Designing a minibinder against a DUF5405 protein

Our target is a DUF5405 domain-containing protein from Bacillales, and the sequence we use may be just one domain of it. The site is a long, largely hydrophobic surface that runs from the strands at the start of the chain across the helices, with charged residues alongside. Our binder, 76 residues long, lays two helices against it.

The target sequence: MKVRVEGNIFIESDERQFVIKEYTGGTDNKGREISKTLGYYPKIQHCLNHFKTMKIKESTATTLSELRQDIKRIEEYIKTVMPD

The starting design: SNNYAGESKAERRAFILFLAGITQIIIDKMKMNLKRIVEKAGKMSKAEMKEAEELAKDIEKLEEKANRIFDRFLNQ

Every complex we examine is a model, and every outcome is a prediction drawn from such models, with nothing measured. Each trial is compared with the parent, meaning the best design so far, and substitutions are always in the binder.

Trial 1. We begin in the first helix with I to Y at position 22, and the modelled interaction gets much stronger. Isoleucine rests against target F51 alone. Tyrosine keeps that contact, reaches target V5, K55 and Y77, and hydrogen bonds to E6 and K55. A large ring with a polar tip seems well suited to this meeting of hydrophobic and charged surface. This design becomes the parent.

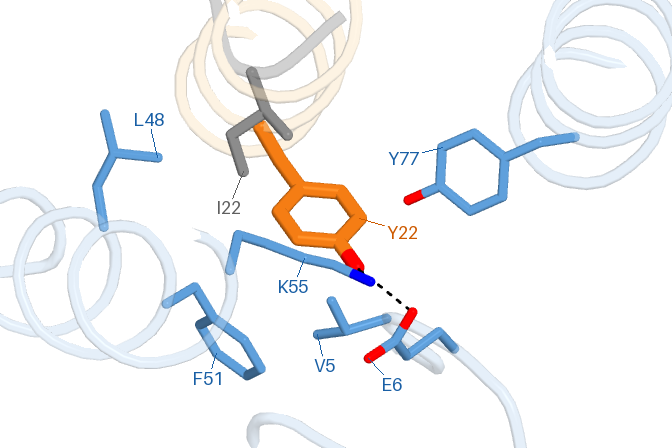
I to Y at position 22, with the old side chain in gray, the new one in orange, and target V5, E6, F51, K55 and Y77 in blue. Only one of the repeated predictions is pictured each time, with dashes for its possible hydrogen bonds; only those that persist from model to model count as bonds in the text.

Trial 2. In the second helix, L to F at position 55 is predicted to impair binding severely. Leucine sits against target L64, L67 and R68, while phenylalanine trades L67 for I71. Both are hydrophobic, so the likely trouble is the bulk and flat shape of the ring. We keep leucine.

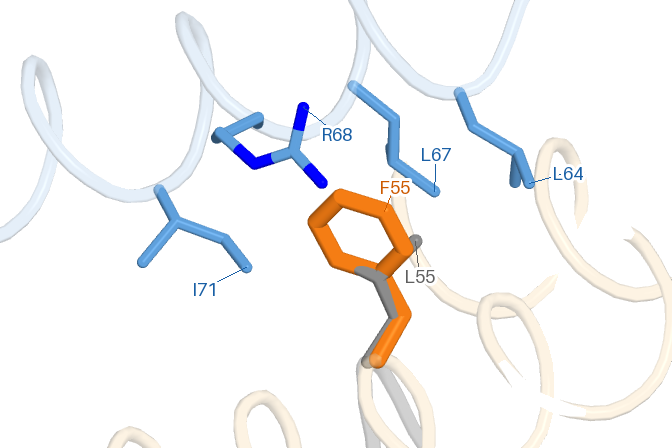
L to F at position 55, beside target L64, L67, R68 and I71.

Trial 3. Next comes F to K at position 73, which leaves predicted binding about the same. Either side chain lies against target M82, presumably because the carbon stem of lysine can stand in for the ring. The parent stays.

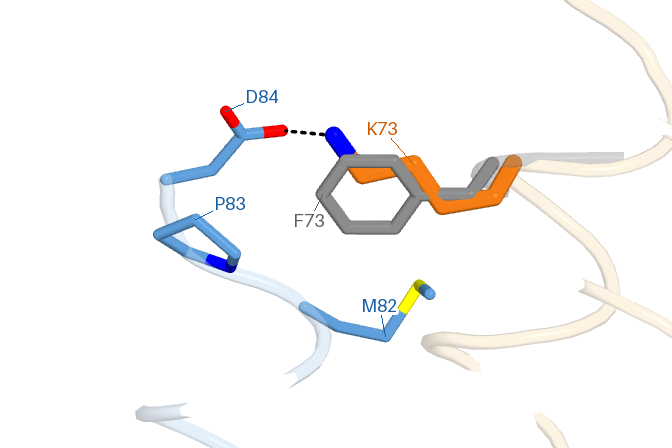
F to K at position 73, near target M82, P83 and D84.

Trial 4. With M to A at position 30, the predicted effect is roughly neutral. Methionine covers target L67, D70 and I71, whereas alanine only grazes L67 and I74. So a residue can touch a good deal of the target and apparently contribute little. We continue with methionine.

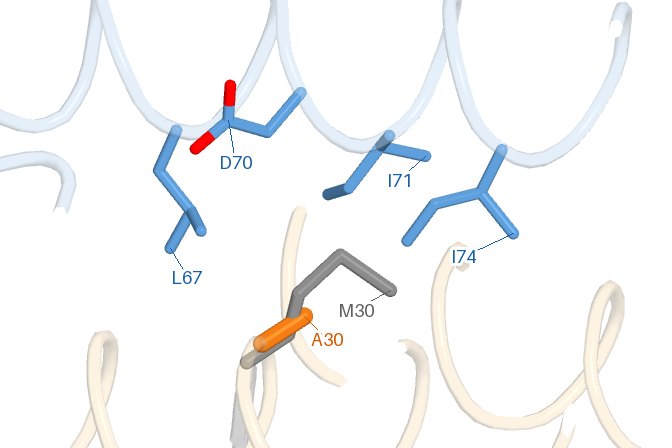
M to A at position 30, facing target L67, D70, I71 and I74.

Trial 5. Now K to Q at position 29 gives a poorer predicted binder. In the parent, lysine hydrogen bonds to the backbone of target K55 and E58 and leans on T60. Glutamine loses all of this and merely brushes target K55 and I56, probably too lightly to compensate. We set it aside.

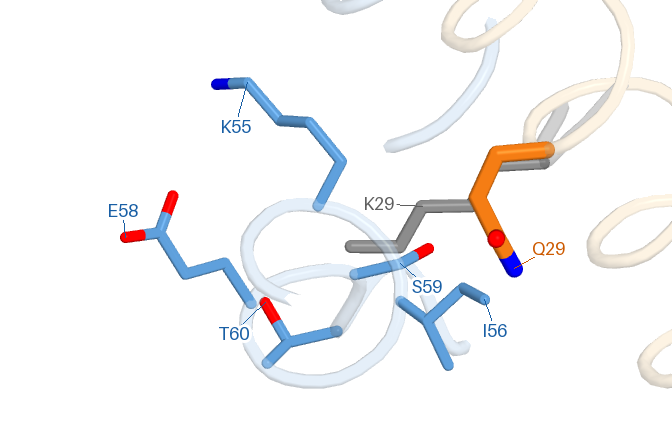
K to Q at position 29, with target K55, I56, E58, S59 and T60.

Trial 6. Here we combine I to G at position 25, K to G at position 29 and M to L at position 30, and the modelled interaction gets much weaker. Binder I25 contacts target L48, K52 and K55, but glycine scarcely reaches K52. Position 29 loses every steady contact, and leucine at 30 retains only target I71. Glycine removes packing surface and tends to destabilize helices, which makes the glycines natural suspects, though we cannot separate the three effects. None is kept.

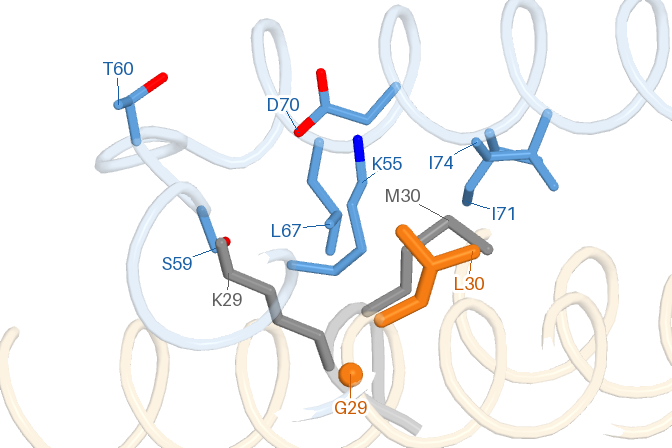
M to L at position 30 and K to G at position 29, with target K55, T60, L67, D70 and I71.

Trial 7. For F to L at position 18, the predicted effect is strongly negative. Phenylalanine nestles among target V5, I11, I44, C47, L48 and F51, where strands meet helix. The leucine variant cannot be placed reliably, so we have no new contacts to compare. We can only infer that this pocket favors the larger aromatic side chain, which stays.

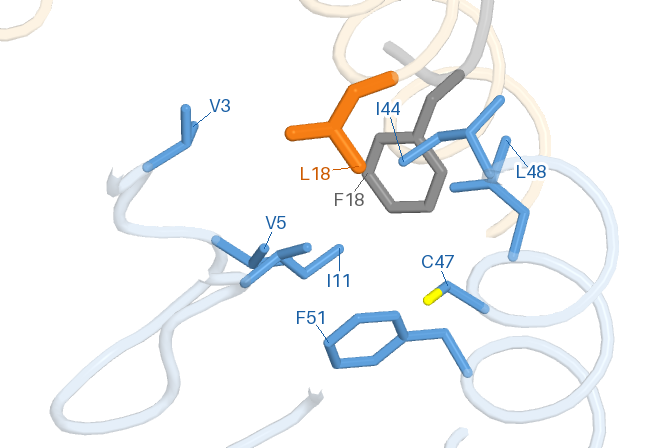
F to L at position 18, among target V5, I11, I44, C47, L48 and F51.

Trial 8. The variant with L to D at position 55 is far inferior by the score. Aspartate forms a salt bridge with target R68 and touches I71, but gives up leucine's packing against L64 and L67. An ion pair apparently cannot repay the cost of putting a charge on this hydrophobic patch. The parent is unchanged.

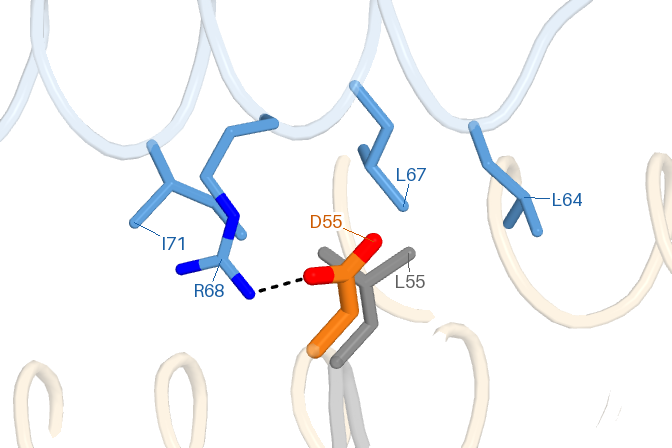
L to D at position 55, beside target L64, L67, R68 and I71.

Trial 9. Together, I to L at position 26, K to L at position 29 and F to K at position 73 are predicted to improve binding. Position 26 keeps its target partners, K55 and I74. Leucine at 29 exchanges lysine's hydrogen bonds for packing against target K55 and I56, which glutamine hardly engages. Lysine at 73 stays on target M82 and adds a hydrogen bond to the backbone of P83. Since that substitution is neutral alone, the leucines may matter more, but neither is isolated. All three go forward.

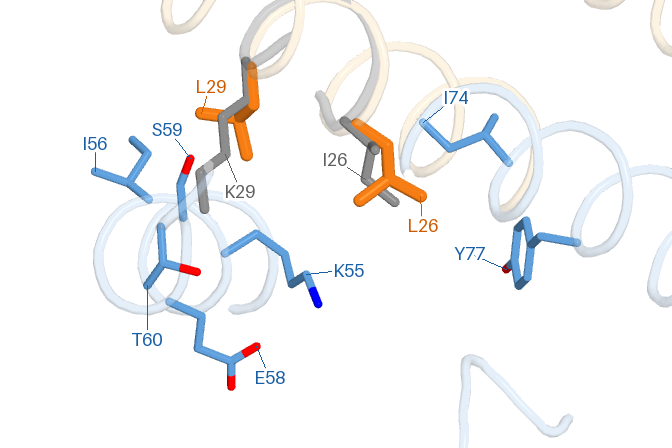
K to L at position 29 and I to L at position 26, with target K55, I56, I74 and Y77.

Trial 10. On this parent, M to A at position 30 leaves the modelled interaction about as strong. Broad contact with target L67, D70, I71 and I74 shrinks to a light touch on L67 and I74. Elsewhere, binder K65 gains a salt bridge to target E75, which may offset some loss. We keep the parent.

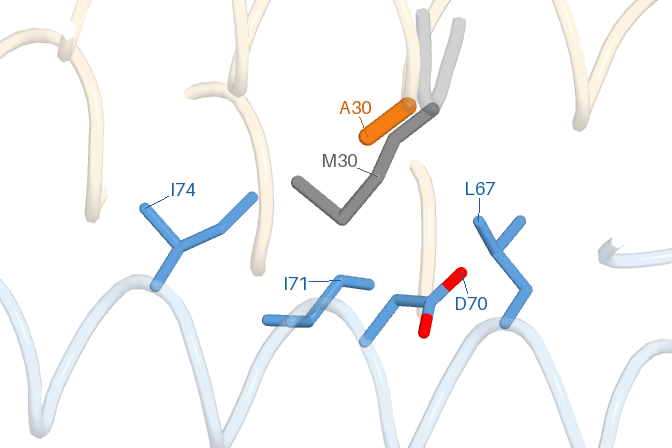
M to A at position 30, facing target L67, D70, I71 and I74.

Trial 11. Pairing Y to H at position 22 with K to Y at position 73 has a negative predicted effect. Histidine preserves the packing against target V5, F51, K55 and Y77 but lacks the hydrogen bond to E6. Tyrosine at 73 meets target M82 and P83 just as lysine does. That points toward the shorter reach of histidine, without proving it. Neither substitution is retained.

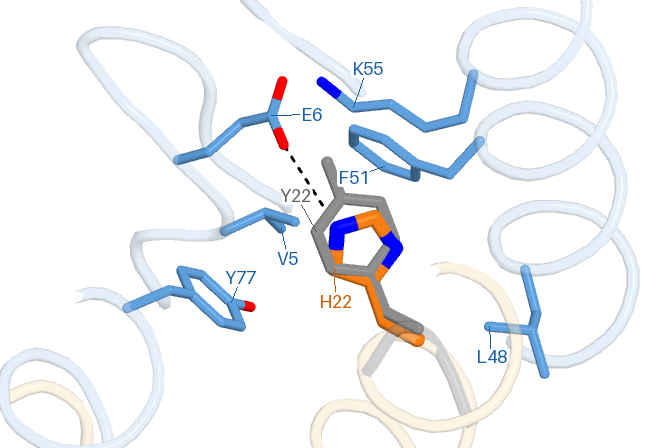
Y to H at position 22, among target V5, E6, F51, K55 and Y77.

Trial 12. Turning to F to I at position 15, we get a better predicted binder. Phenylalanine touches the target's M1, V3, I11, F18 and I44, and isoleucine keeps only M1 and V3. The contacts do not explain the gain, which is a useful warning against judging a side chain by how much it touches. Isoleucine enters the parent.

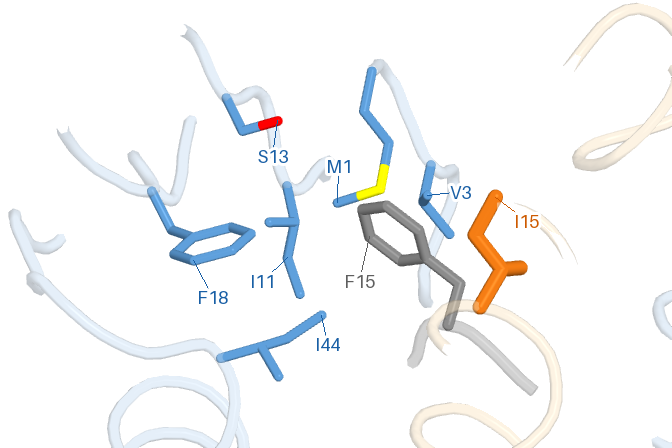
F to I at position 15, with the target's M1, V3, I11, F18 and I44.

Trial 13. We return to M to A at position 30, and the variant is about level with the parent by the score. Alanine again just skims target L67 and I74, losing D70 and I71, and the bridge from binder K65 to target E75 reappears. The tolerance therefore holds across different parents, although methionine stays.

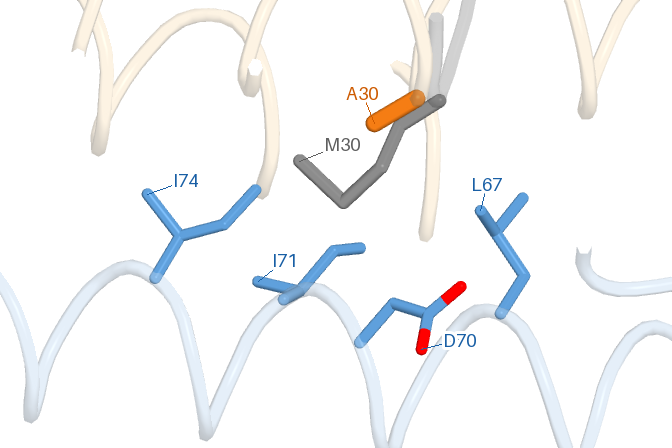
M to A at position 30, next to target L67, D70, I71 and I74.

Trial 14. With I to V at position 25 and F to D at position 70, the modelled interaction gets weaker. The shorter valine holds on to target K52 but lets go of L48. Aspartate makes no lasting contact where phenylalanine lies against target M82. Each removes hydrophobic packing, so either or both could be responsible. We drop the pair.

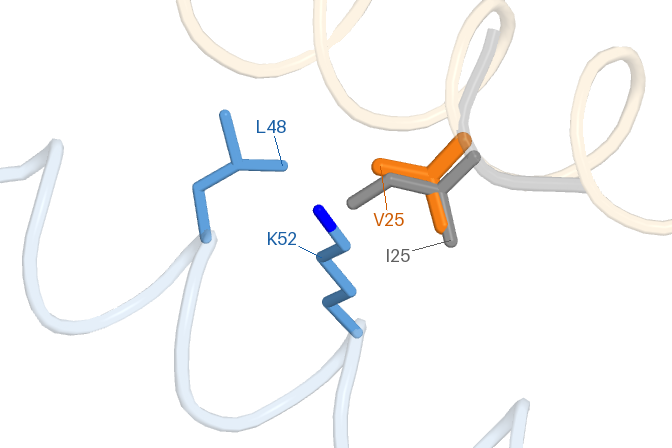
I to V at position 25, beside target L48 and K52.

Trial 15. Now Y to I at position 22 restores the starting residue, and it is predicted to impair binding. This time isoleucine finds target V5, L48, F51 and Y77, yet it loses the K55 contact and cannot hydrogen bond to E6. Taken with the histidine variant, this suggests that tyrosine's reach and hydroxyl offer something beyond hydrophobic contact. Tyrosine remains.

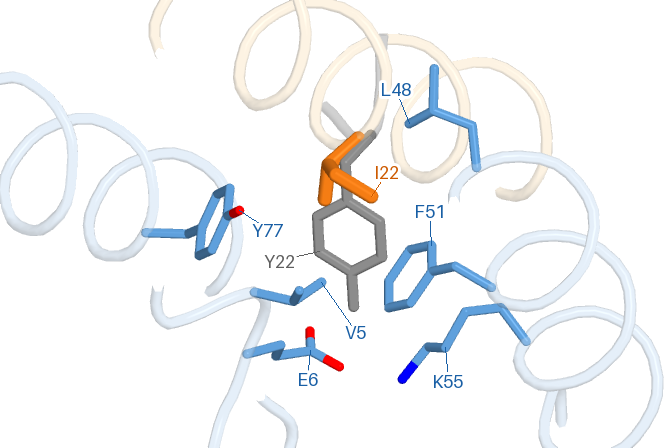
Y to I at position 22, among target V5, E6, L48, F51, K55 and Y77.

Trial 16. The combination of I to R at position 15 and N to M at position 33 has a positive predicted effect. Arginine keeps contact with target V3 and releases M1. Methionine replaces asparagine's hydrogen bond to target S59 with packing across S59, A61 and L67, plausibly a good use of a flexible nonpolar chain where loop meets helix. Binder Y4 also leaves target M82 for V3 and a hydrogen bond to the backbone of R4. We cannot divide the credit, and both substitutions go forward.

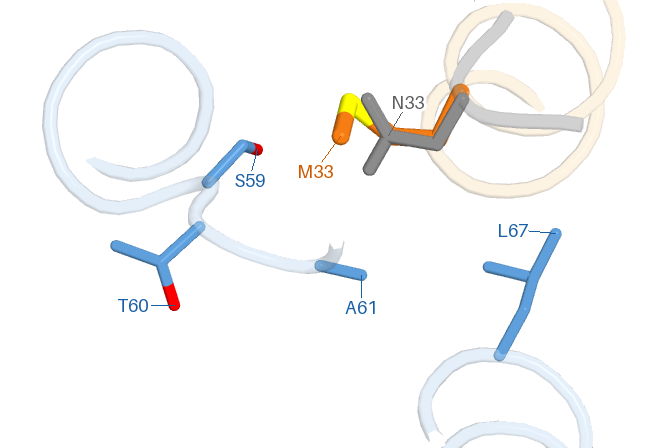
N to M at position 33, near target S59, T60, A61 and L67.

Trial 17. Making M to L at position 30 along with D to Y at position 58 leaves predicted binding essentially unchanged. Leucine retains target D70, I71 and I74 but loses L67. Tyrosine gives up aspartate's salt bridge to target R68, and instead rests on I71 and hydrogen bonds to E75. These exchanges may cancel, or each may matter little. The parent stands.

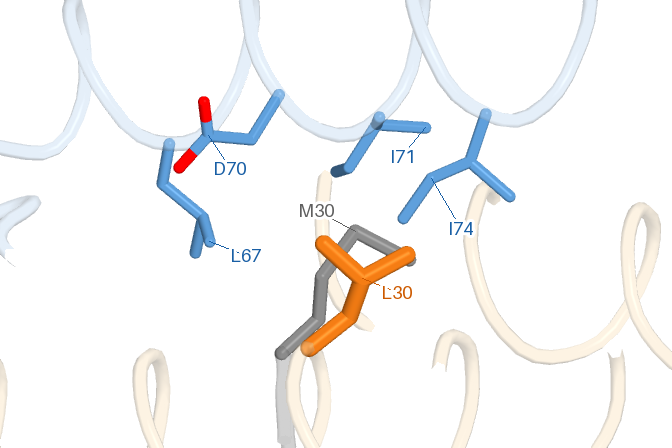
M to L at position 30, facing target L67, D70, I71 and I74.

The best design overall is the one from trial 16, a far better predicted binder than the start, with a confidently modelled interface. It differs from the start in carrying R15, Y22, L26, L29, M33 and K73.

Its sequence: SNNYAGESKAERRARILFLAGYTQILIDLMKMMLKRIVEKAGKMSKAEMKEAEELAKDIEKLEEKANRIFDRKLNQ

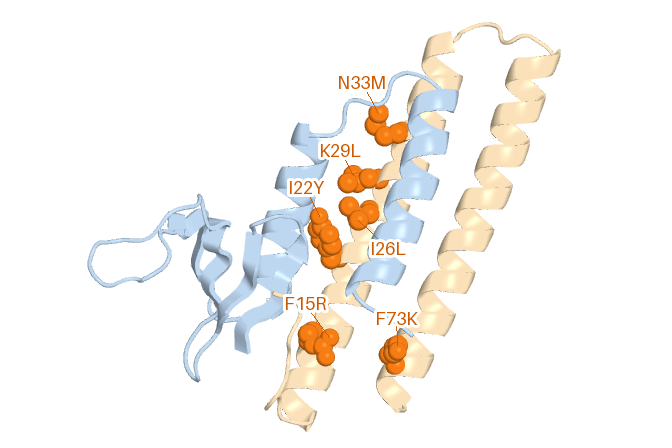
The whole final complex, with the target in pale blue, the binder in pale orange, and side chains that differ from the start as orange spheres.

So what does this target want? Most clearly, the predictions favor phenylalanine at binder position 18, in the pocket between strands and helix; tyrosine at 22, packing against target F51 while reaching E6; and leucine at 55, on the patch around target L64 and L67.

On the less direct evidence of combined substitutions, they favor substantial nonpolar side chains along the binder's first helix, namely I25, L26, L29 and M33, together with F70 against target M82. Binder position 15 needs no ring: isoleucine is preferred to phenylalanine, and arginine does well in company with M33. Positions 30 and 73 are forgiving, and 58 may be too.

The predictions argue against shrinking position 18 to leucine, giving up tyrosine at 22, putting phenylalanine or aspartate at 55, or using glutamine at 29. They probably also disfavor glycines at 25 and 29. Above all, they favor hydrophobic side chains shaped to fit each patch, with polar groups that add hydrogen bonds while preserving that fit.